Side-chain swaps in a minibinder against RimM

The target was ribosome maturation factor RimM from Buchnera aphidicola subsp. Acyrthosiphon pisum.

Target sequence: MINISINKPIQPLLIGKVGKSYGILGWINIFSFTEEQEKIFNYLPWFFFKEKNWTRIQIKNWKKYKNNFIVHIKDISDRSVVSQFTNADIIISKHTLPALKKNDYYWNDIINYKVFNIDQHYLGTVINLIRTRNNDILIVKNKLKIHQKNILIPFIDNKIIKNVNTDKKFILVQWD

Starting binder sequence: SRPLKPPLRPPPPEEVIPMLPEFFGPEGRKEVDRIYEAYKNGEISQDEARDRIVAVALRVQAQ

Backbone model:
Amino acid sequence: MINISINKPIQPLLIGKVGKSYGILGWINIFSFTEEQEKIFNYLPWFFFKEKNWTRIQIKNWKKYKNNFIVHIKDISDRSVVSQFTNADIIISKHTLPALKKNDYYWNDIINYKVFNIDQHYLGTVINLIRTRNNDILIVKNKLKIHQKNILIPFIDNKIIKNVNTDKKFILVQWD
Amino acid sequence: SRPLKPPLRPPPPEEVIPMLPEFFGPEGRKEVDRIYEAYKNGEISQDEARDRIVAVALRVQAQ
Repeated sequence: MINISINKPIQPLLIGKVGKSYGILGWINIFSFTEEQEKIFNYLPWFFFKEKNWTRIQIKNWKKYKNNFIVHIKDISDRSVVSQFTNADIIISKHTLPALKKNDYYWNDIINYKVFNIDQHYLGTVINLIRTRNNDILIVKNKLKIHQKNILIPFIDNKIIKNVNTDKKFILVQWD
Repeated sequence: SRPLKPPLRPPPPEEVIPMLPEFFGPEGRKEVDRIYEAYKNGEISQDEARDRIVAVALRVQAQ
């Protein structure tokens, strides 16, 4: 049962797209969707998904090329073999995201966290986030009060965000 | 540095607007429409448009 997940991702996360082959020696173009494009190489292992098929990928080498990258897959050196991957999705398992420093959190982990005011009133759960140049914004919905508007809470550490508890999956805010 | 880390690029304005419909009101919707048109016309960047759209929503929320 554990080995079934070796060849396909758990909680798939799309991070890029495979382009055309580059040259005849097995290199392929890839397009990164990550916020900083080169970070795509920090999220391993990759899986290629095309035509309902998963292929686990081990990267041998990569280089910057034009506005994106070319990649050489370990043990595949033939253009005719790598051409089958053109237009495949590049996907990772969510849990392979790198560890973050203390007090940093992935967006994906914050989704569905319960949100409480410092007076312990329940405000709702995080249903989405929006990035602005100054702050990320939490979109908080109280599903028990369907008539109530969602709440936009700027994620400003210390000023508004008082505590993030990853074990109990809640956020404590100072919200008037 | 920002404590929240997305693995993906932030959504574009056309995806942000549907997240916030209850926050605009009639006046805010007119303002958001103008911002979106400026973005589509290349007059402002994706980041600028997103900032201004969210600012409308936050302003309406504070009223």

All structures and changes in binding described here were computed, and none was checked by experiment.

1. The first variant, P10R/E48A, changed the binder's loop residue Pro10, which rested on target Arg131, and its third-helix Glu48, which only grazed target Arg133. It ranked about level with the starting design, which remained the current lead. Arg10 formed a salt bridge with target Glu35 and lay along Arg131, Thr132 and Arg133. Contacts with target Asn135 and Leu13 disappeared elsewhere, possibly offsetting that gain.

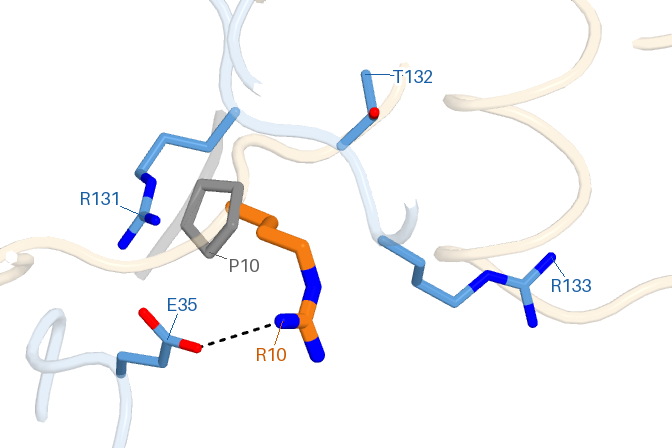
P10R beside target Glu35, Arg131 and Arg133, with the old side chain in gray, the new one in orange and target residues in blue. These views use one predicted model apiece and draw its polar contacts as dashes; some don't hold up in repeat predictions, and the text doesn't count them.

2. P3R/P12S/P18A replaced three binder prolines. Pro3, in the strand, paired its backbone with target Tyr105 and touched Phe155, while Pro12 and Pro18 had no lasting target contact. The variant scored slightly above the start and became the current lead. Arg3 kept the pairing, hydrogen-bonded to target Asn103 and Tyr105, and formed a salt bridge with Asp157. These bonds may have helped, but no swap was tested alone.

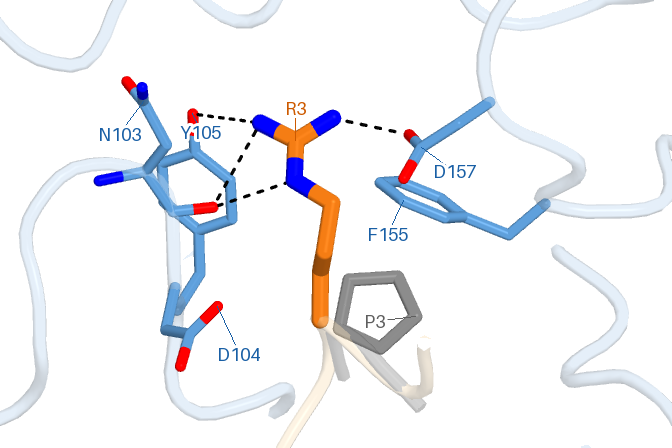
P3R among target Asn103, Tyr105, Phe155 and Asp157.

3. R3A/P7S removed that arginine along with the binder's loop residue Pro7, which touched target Leu13 and bonded to the Glu35 backbone. Predicted affinity was essentially unchanged, and the swaps were dropped. Ala3 still paired with target Tyr105, Ser7 met target Leu97, and binder Arg2 picked up contacts with target Asn103, Tyr105 and Asp157. The neighboring arginine thus seemed able to cover for the missing one.

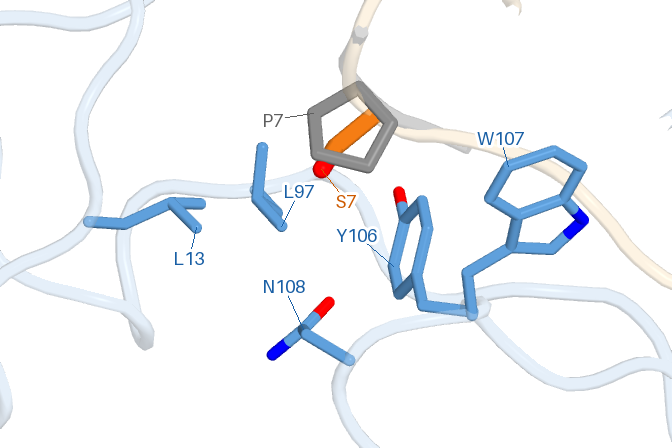
P7S with target Leu13, Leu97 and Tyr106.

4. F23Y/R50A/D51E altered the binder's helices. Phe23 lay against target Asn150, Ile151 and Leu152, Arg50 bonded to the backbone of target Arg131, and Asp51 formed a salt bridge with target Arg133. The variant ranked alongside the current lead without replacing it. Tyr23 stayed on target Leu152, Ala50 lost the backbone bond, and Glu51 traded the salt bridge for hydrogen bonds to target Thr132 and Asn134. Gains and losses may have balanced.

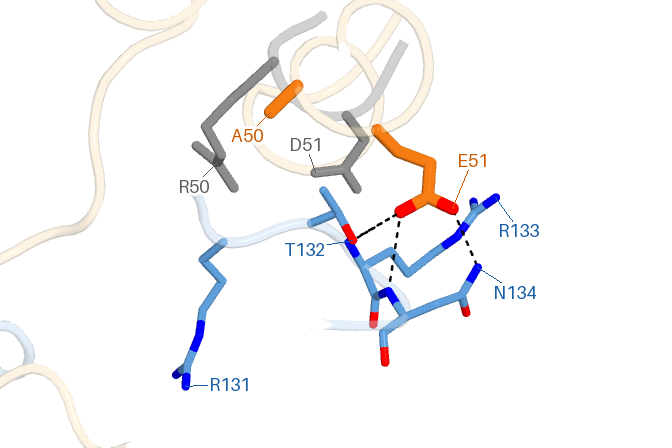
D51E and R50A beside the target stretch from Arg131 to Asn134.

5. In L8F/E22R, the outgoing binder residues were Leu8, a loop residue touching target Phe33, and Glu22, which hydrogen-bonded from the first helix to target Asn150. The pair was computed to be neutral and was not kept. Phe8 settled against target Leu14 and Ile15, plausibly exchanging one hydrophobic contact for another. Arg22 lost the hydrogen bond and sat near the like charge of target Lys141, with no evident net cost.

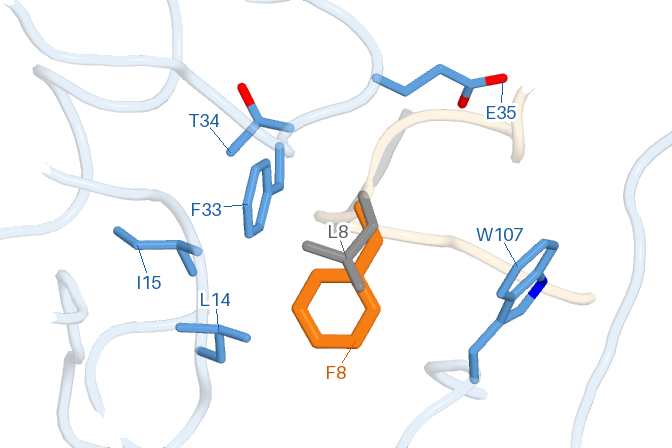
L8F with target Leu14, Ile15 and Phe33.

6. K5P/E48Y replaced the binder's strand residue Lys5, which lay on target Leu100, Asp104 and Tyr106 and paired with the backbones of Tyr105 and Trp107, and binder Glu48, at the fringe of target Arg133. The ranking hardly moved, so the current lead stood. Pro5, having no backbone NH, lost the pairing, while Tyr48 leaned on target Arg133. New bonds from binder Ser1 to target Asn103 and Asp157 may have compensated.

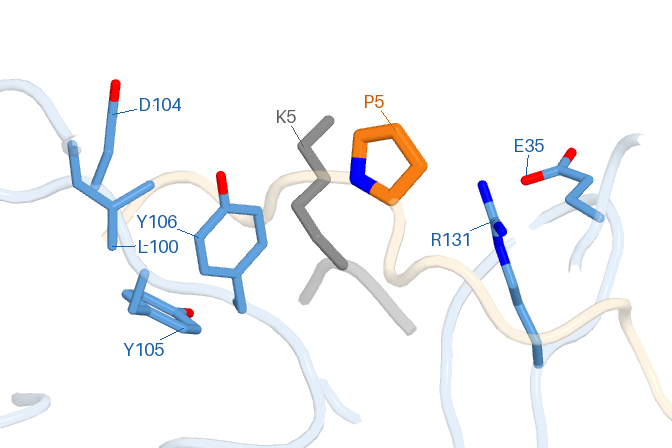
K5P near target Leu100, Asp104, Tyr105 and Tyr106.

7. R3T/M19F exchanged binder Arg3, bonded to target Asn103, Tyr105 and Asp157, and first-helix Met19, which rested on target Ile130. The combination was predicted to weaken binding greatly and was discarded. Thr3 kept its backbone pairing but had no salt bridge, Phe19 met target Asn128 and Ile139 instead of Ile130, and binder Lys5 lost its bond to target Trp107. Because alanine had been tolerated at position 3, a poorly fitting ring at 19 was a reasonable suspect, though an unproven one.

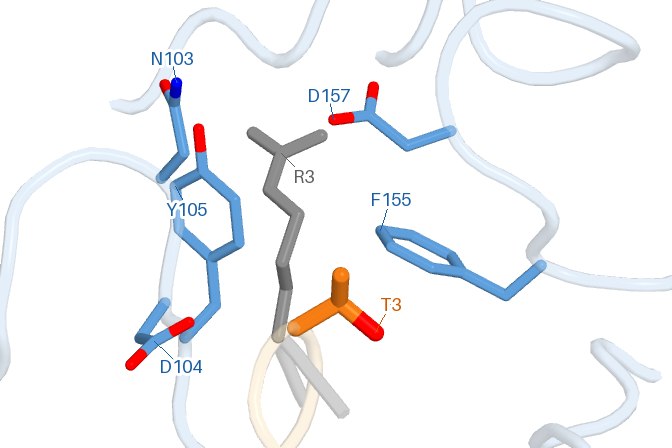
R3T with target Asn103, Tyr105, Phe155 and Asp157.

8. K5W/P7Y/F23D changed binder Lys5 on target Leu100 and Tyr106, binder Pro7 on target Leu13, and binder Phe23 on target Asn150 through Leu152. It scored about the same as the current lead and was set aside. Trp5 preserved the strand pairing, and Tyr7 spread across target Leu13, Ile15 and Leu97, whereas Asp23 scarcely reached the target. The added aromatic surface may have made up for the ring lost at position 23.

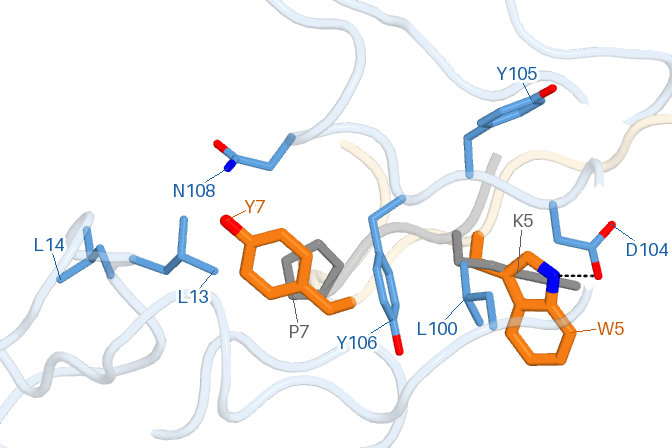
P7Y and K5W with target Leu13, Leu100, Asp104 and Tyr106.

9. P6N/P26E replaced binder Pro6, which sat just past the strand against target Glu35, Trp107 and Arg131, and second-helix Pro26, which had no stable target partner. This variant ranked higher and became the current lead. Asn6 retained only the contact with target Trp107, while binder Arg2 gained target Tyr105, Phe155 and Asp157, and binder Arg3 lost its salt bridge. The contacts offered no clear explanation, though releasing either proline's constraint might have eased the backbone's fit.

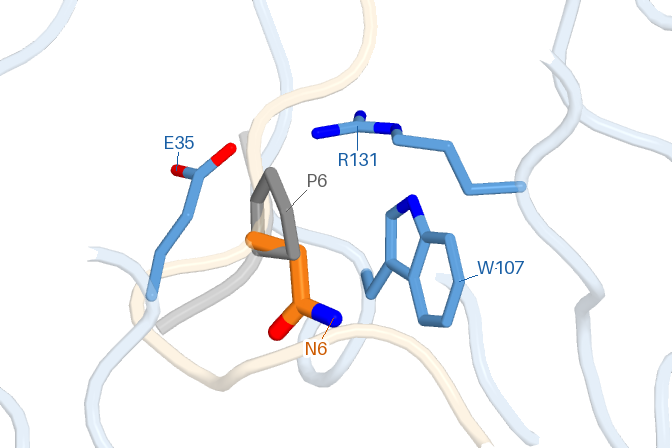
P6N beside target Glu35, Trp107 and Arg131.

10. S1Q/P10D/P13A involved peripheral binder residues: Ser1 brushed target Asn103, Asp104 and Asp157, Pro10 skimmed target Arg131, and Pro13 made no consistent contact. Predicted affinity was slightly higher, and all three swaps were carried forward. Only Asp10 steadily engaged the target, lying against Arg131. An acidic side chain could suit that basic neighbor, but no salt bridge appeared and its contribution was not isolated.

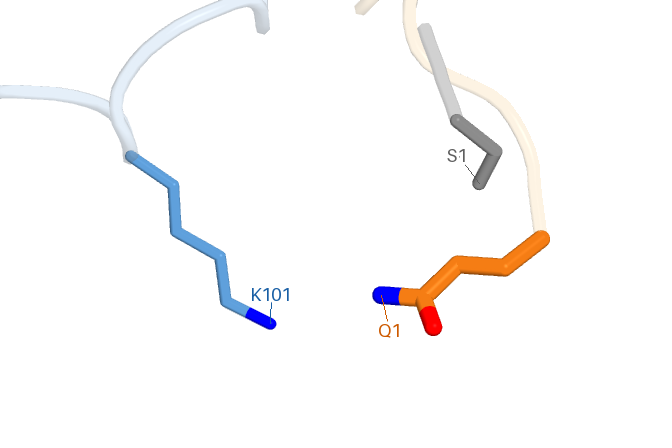
S1Q near target Lys101, with the old binder laid onto the new pose.

11. R3K/F23Y made conservative swaps at binder Arg3, then bonded to target Asn103, Tyr105 and Asp157, and binder Phe23, still against target Asn150 through Leu152. The computed effect was negligible, leaving the current lead in place. Lys3 maintained the backbone pairing and the salt bridge to target Asp157. Tyr23 left target Ile151 but held Leu152 and bonded to the Asn150 backbone. Similar chemistry apparently did a similar job.

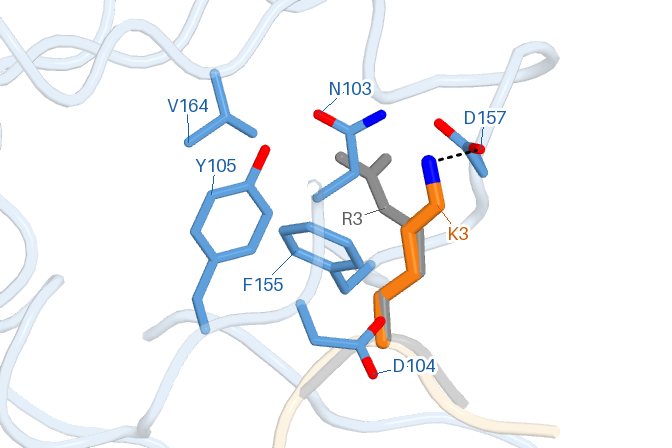
R3K among target Asn103, Tyr105 and Asp157.

12. L4W/N6L/F23Y combined that tyrosine swap with changes to binder Asn6, on target Trp107, and binder Leu4, the strand residue nestled among target Tyr105, Ile110, Asp136 and Phe155. The variant scored far below the current lead and was rejected. Trp4 reached additional target residues, including Leu129 and Val164, but lost the backbone bond to target Arg131, and Leu6 touched target Trp107 and Arg131. Since Tyr23 had appeared in neutral variants, suspicion fell on the other swaps, perhaps on a tryptophan too bulky for leucine's site.

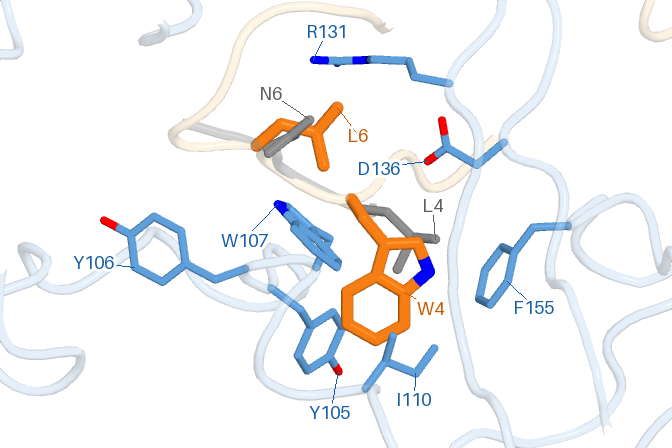
L4W and N6L with target Tyr105, Trp107, Ile110, Arg131 and Phe155.

13. N6G, made alone, removed the binder side chain that lay on target Trp107. The swap was computed to be unfavorable, so Asn6 stayed. Gly6 made a backbone hydrogen bond to target Glu35 but no longer touched the tryptophan, and binder Arg2 shifted away from target Arg131. The likely costs were the lost contact with the ring and glycine's extra flexibility at the end of the strand.

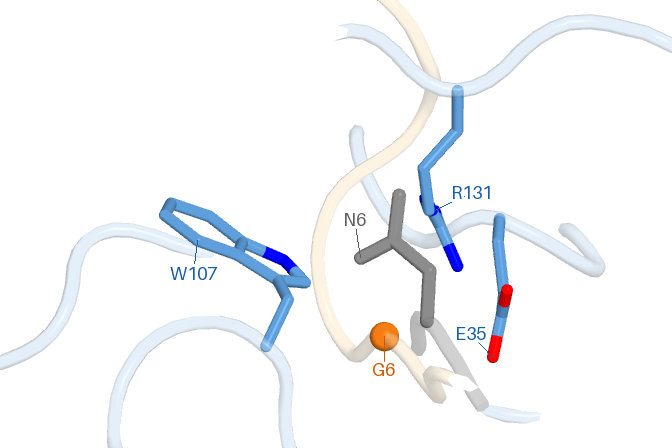
N6G with target Glu35, Trp107 and Arg131.

14. K5P/M19E/R50A altered binder Lys5, paired with target Tyr105 and Trp107, binder Met19, on target Ile130 and Ile139, and binder Arg50, on target Ile130 and Arg131. Predicted binding stayed about the same, and nothing was carried forward. This time Pro5 remained against target Leu100 and Tyr106 and kept the Trp107 backbone bond. Ala50 made little contact. Glu19 still touched target Ile139 and hydrogen-bonded to Asn128, suggesting that a long polar side chain could partly stand in for methionine.

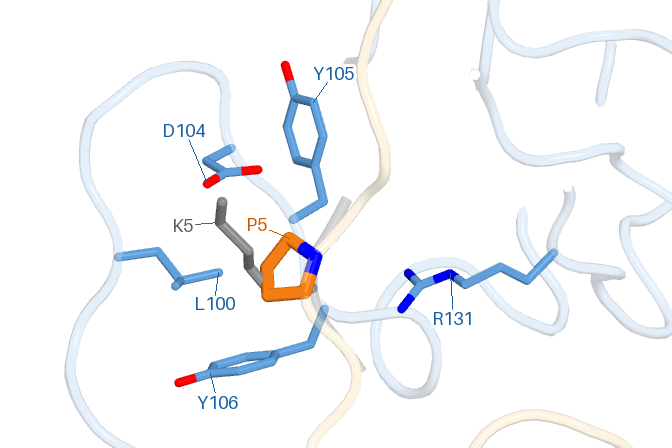
K5P beside target Leu100, Asp104, Tyr105 and Tyr106.

15. K5I changed only binder Lys5, which lay across target Leu100 and Tyr106 while its backbone paired with Tyr105 and Trp107. The swap was predicted to strengthen binding slightly, and the variant became the current lead. Ile5 made the same contacts, while binder Arg2 moved from target Arg131 toward Tyr105, Phe155 and Asp157. Isoleucine is hydrophobic and favors strand geometry, either of which could account for the small gain.

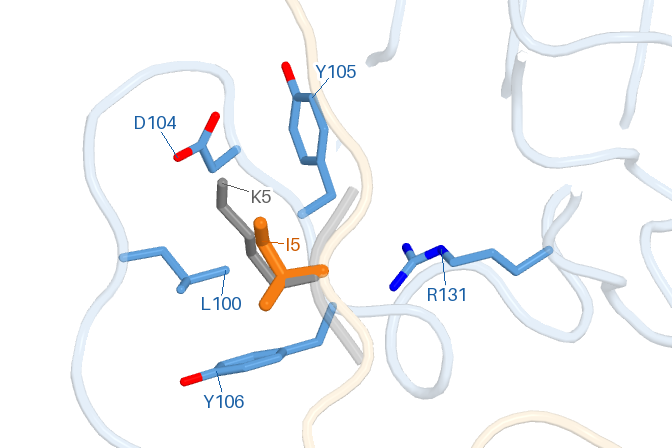
K5I with target Leu100, Tyr105 and Tyr106.

16. L4R/P11M replaced binder Leu4, seated among target Tyr105, Trp107, Ile110, Asp136 and Phe155, and the binder's loop residue Pro11, on target Trp107. Predicted affinity was far lower, and the current lead was retained. The binder's pose shifted: Arg4 took up target Asn103, Tyr105 and Asp157, earlier partners of binder Arg3, and Met11 made only glancing contact. The charged side chain probably could not occupy the largely hydrophobic site and pulled the strand out of register, although P11M may have contributed.

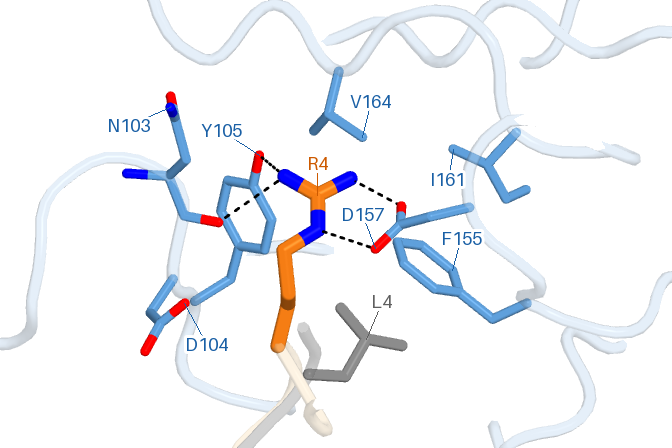
L4R among target Asn103, Tyr105, Phe155 and Asp157.

17. P7S/D10T/M19S put small hydroxyl side chains in place of binder Pro7, on target Glu35, Leu97 and Tyr106, binder Asp10, on target Arg131, and binder Met19, on target Asn128, Ile130 and Ile139. It ranked much lower and was not adopted. Ser7 moved to target Trp107, while Thr10 and Ser19 had no steady partners. Serine was probably too short to fill methionine's place, but contacts along the binder's strand were also lost, and the cause could not be narrowed to one swap.

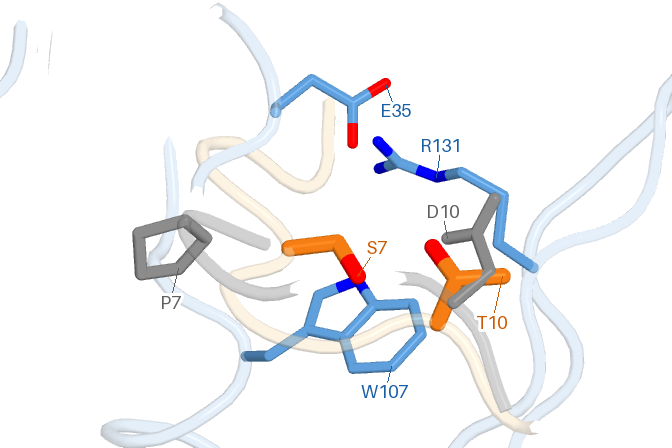
P7S and D10T near target Glu35, Trp107 and Arg131, with the old binder laid onto the new pose.

18. L8S shortened the binder's loop residue Leu8, which touched target Ile15. The variant scored level with the current lead, and leucine was kept. Ser8 met target Leu13 and hydrogen-bonded to the Leu14 backbone, while its binder neighbors lost backbone bonds to target Glu35 and Phe33. Together with the neutral variant containing Phe8, this suggested a loop able to adjust to quite different side chains here.

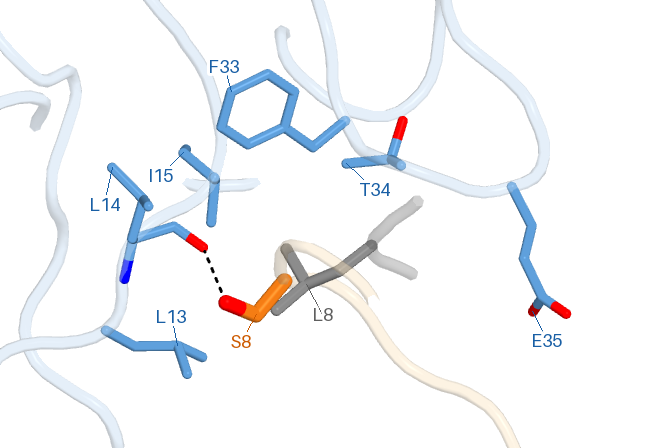
L8S with target Leu13, Leu14, Ile15 and Phe33.

The best design overall was variant 15, which carried S1Q/P3R/K5I/P6N/P10D/P12S/P13A/P18A/P26E. It ranked far higher than the start, and its interface was predicted with confidence.

Final binder sequence: QRRLINPLRDPSAEEVIAMLPEFFGEEGRKEVDRIYEAYKNGEISQDEARDRIVAVALRVQAQ

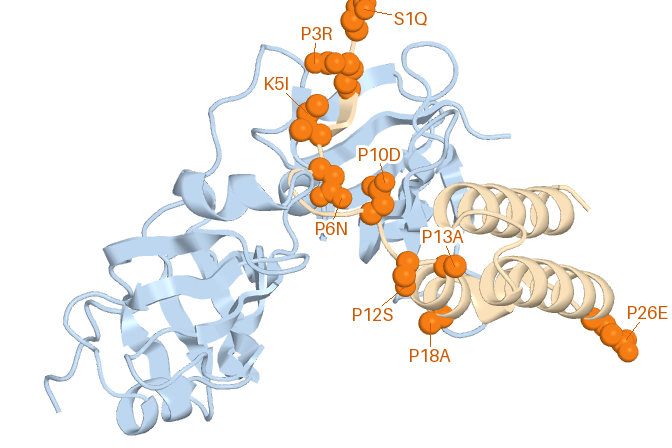
The whole final complex, with the target in pale blue, the binder in pale orange and side chains that differ from the start as orange spheres.

The predictions favored a short binder strand, residues 3 to 5, paired with the target backbone around Tyr105 and Trp107. Leucine suited position 4, among target Tyr105, Trp107, Ile110 and Phe155. Isoleucine had a slight edge over lysine at position 5, against target Leu100 and Tyr106, and asparagine was preferred to glycine at position 6, against target Trp107. Binder Arg2 and Arg3 ended in salt bridges with target Asp157 and Asp104, respectively, though their partners varied and a charge at position 3 appeared dispensable.

The binder's helices supplied a second modelled patch, where hydrophobic Val16, Met19, Leu20, Phe23, Val54 and Leu58 covered target Ile130, Ile137, Ile139 and Leu152, and binder Glu48 and Asp51 paired with target Arg133. Of those hydrophobic positions only 19 and 23 were varied. Position 19 seemed to prefer a long, flexible side chain, whereas 23 looked permissive, as did 8, 48 and 50. The predictions argued against glycine at 6 and, less certainly because other swaps came with them, against tryptophan or arginine at 4 and phenylalanine or serine at 19.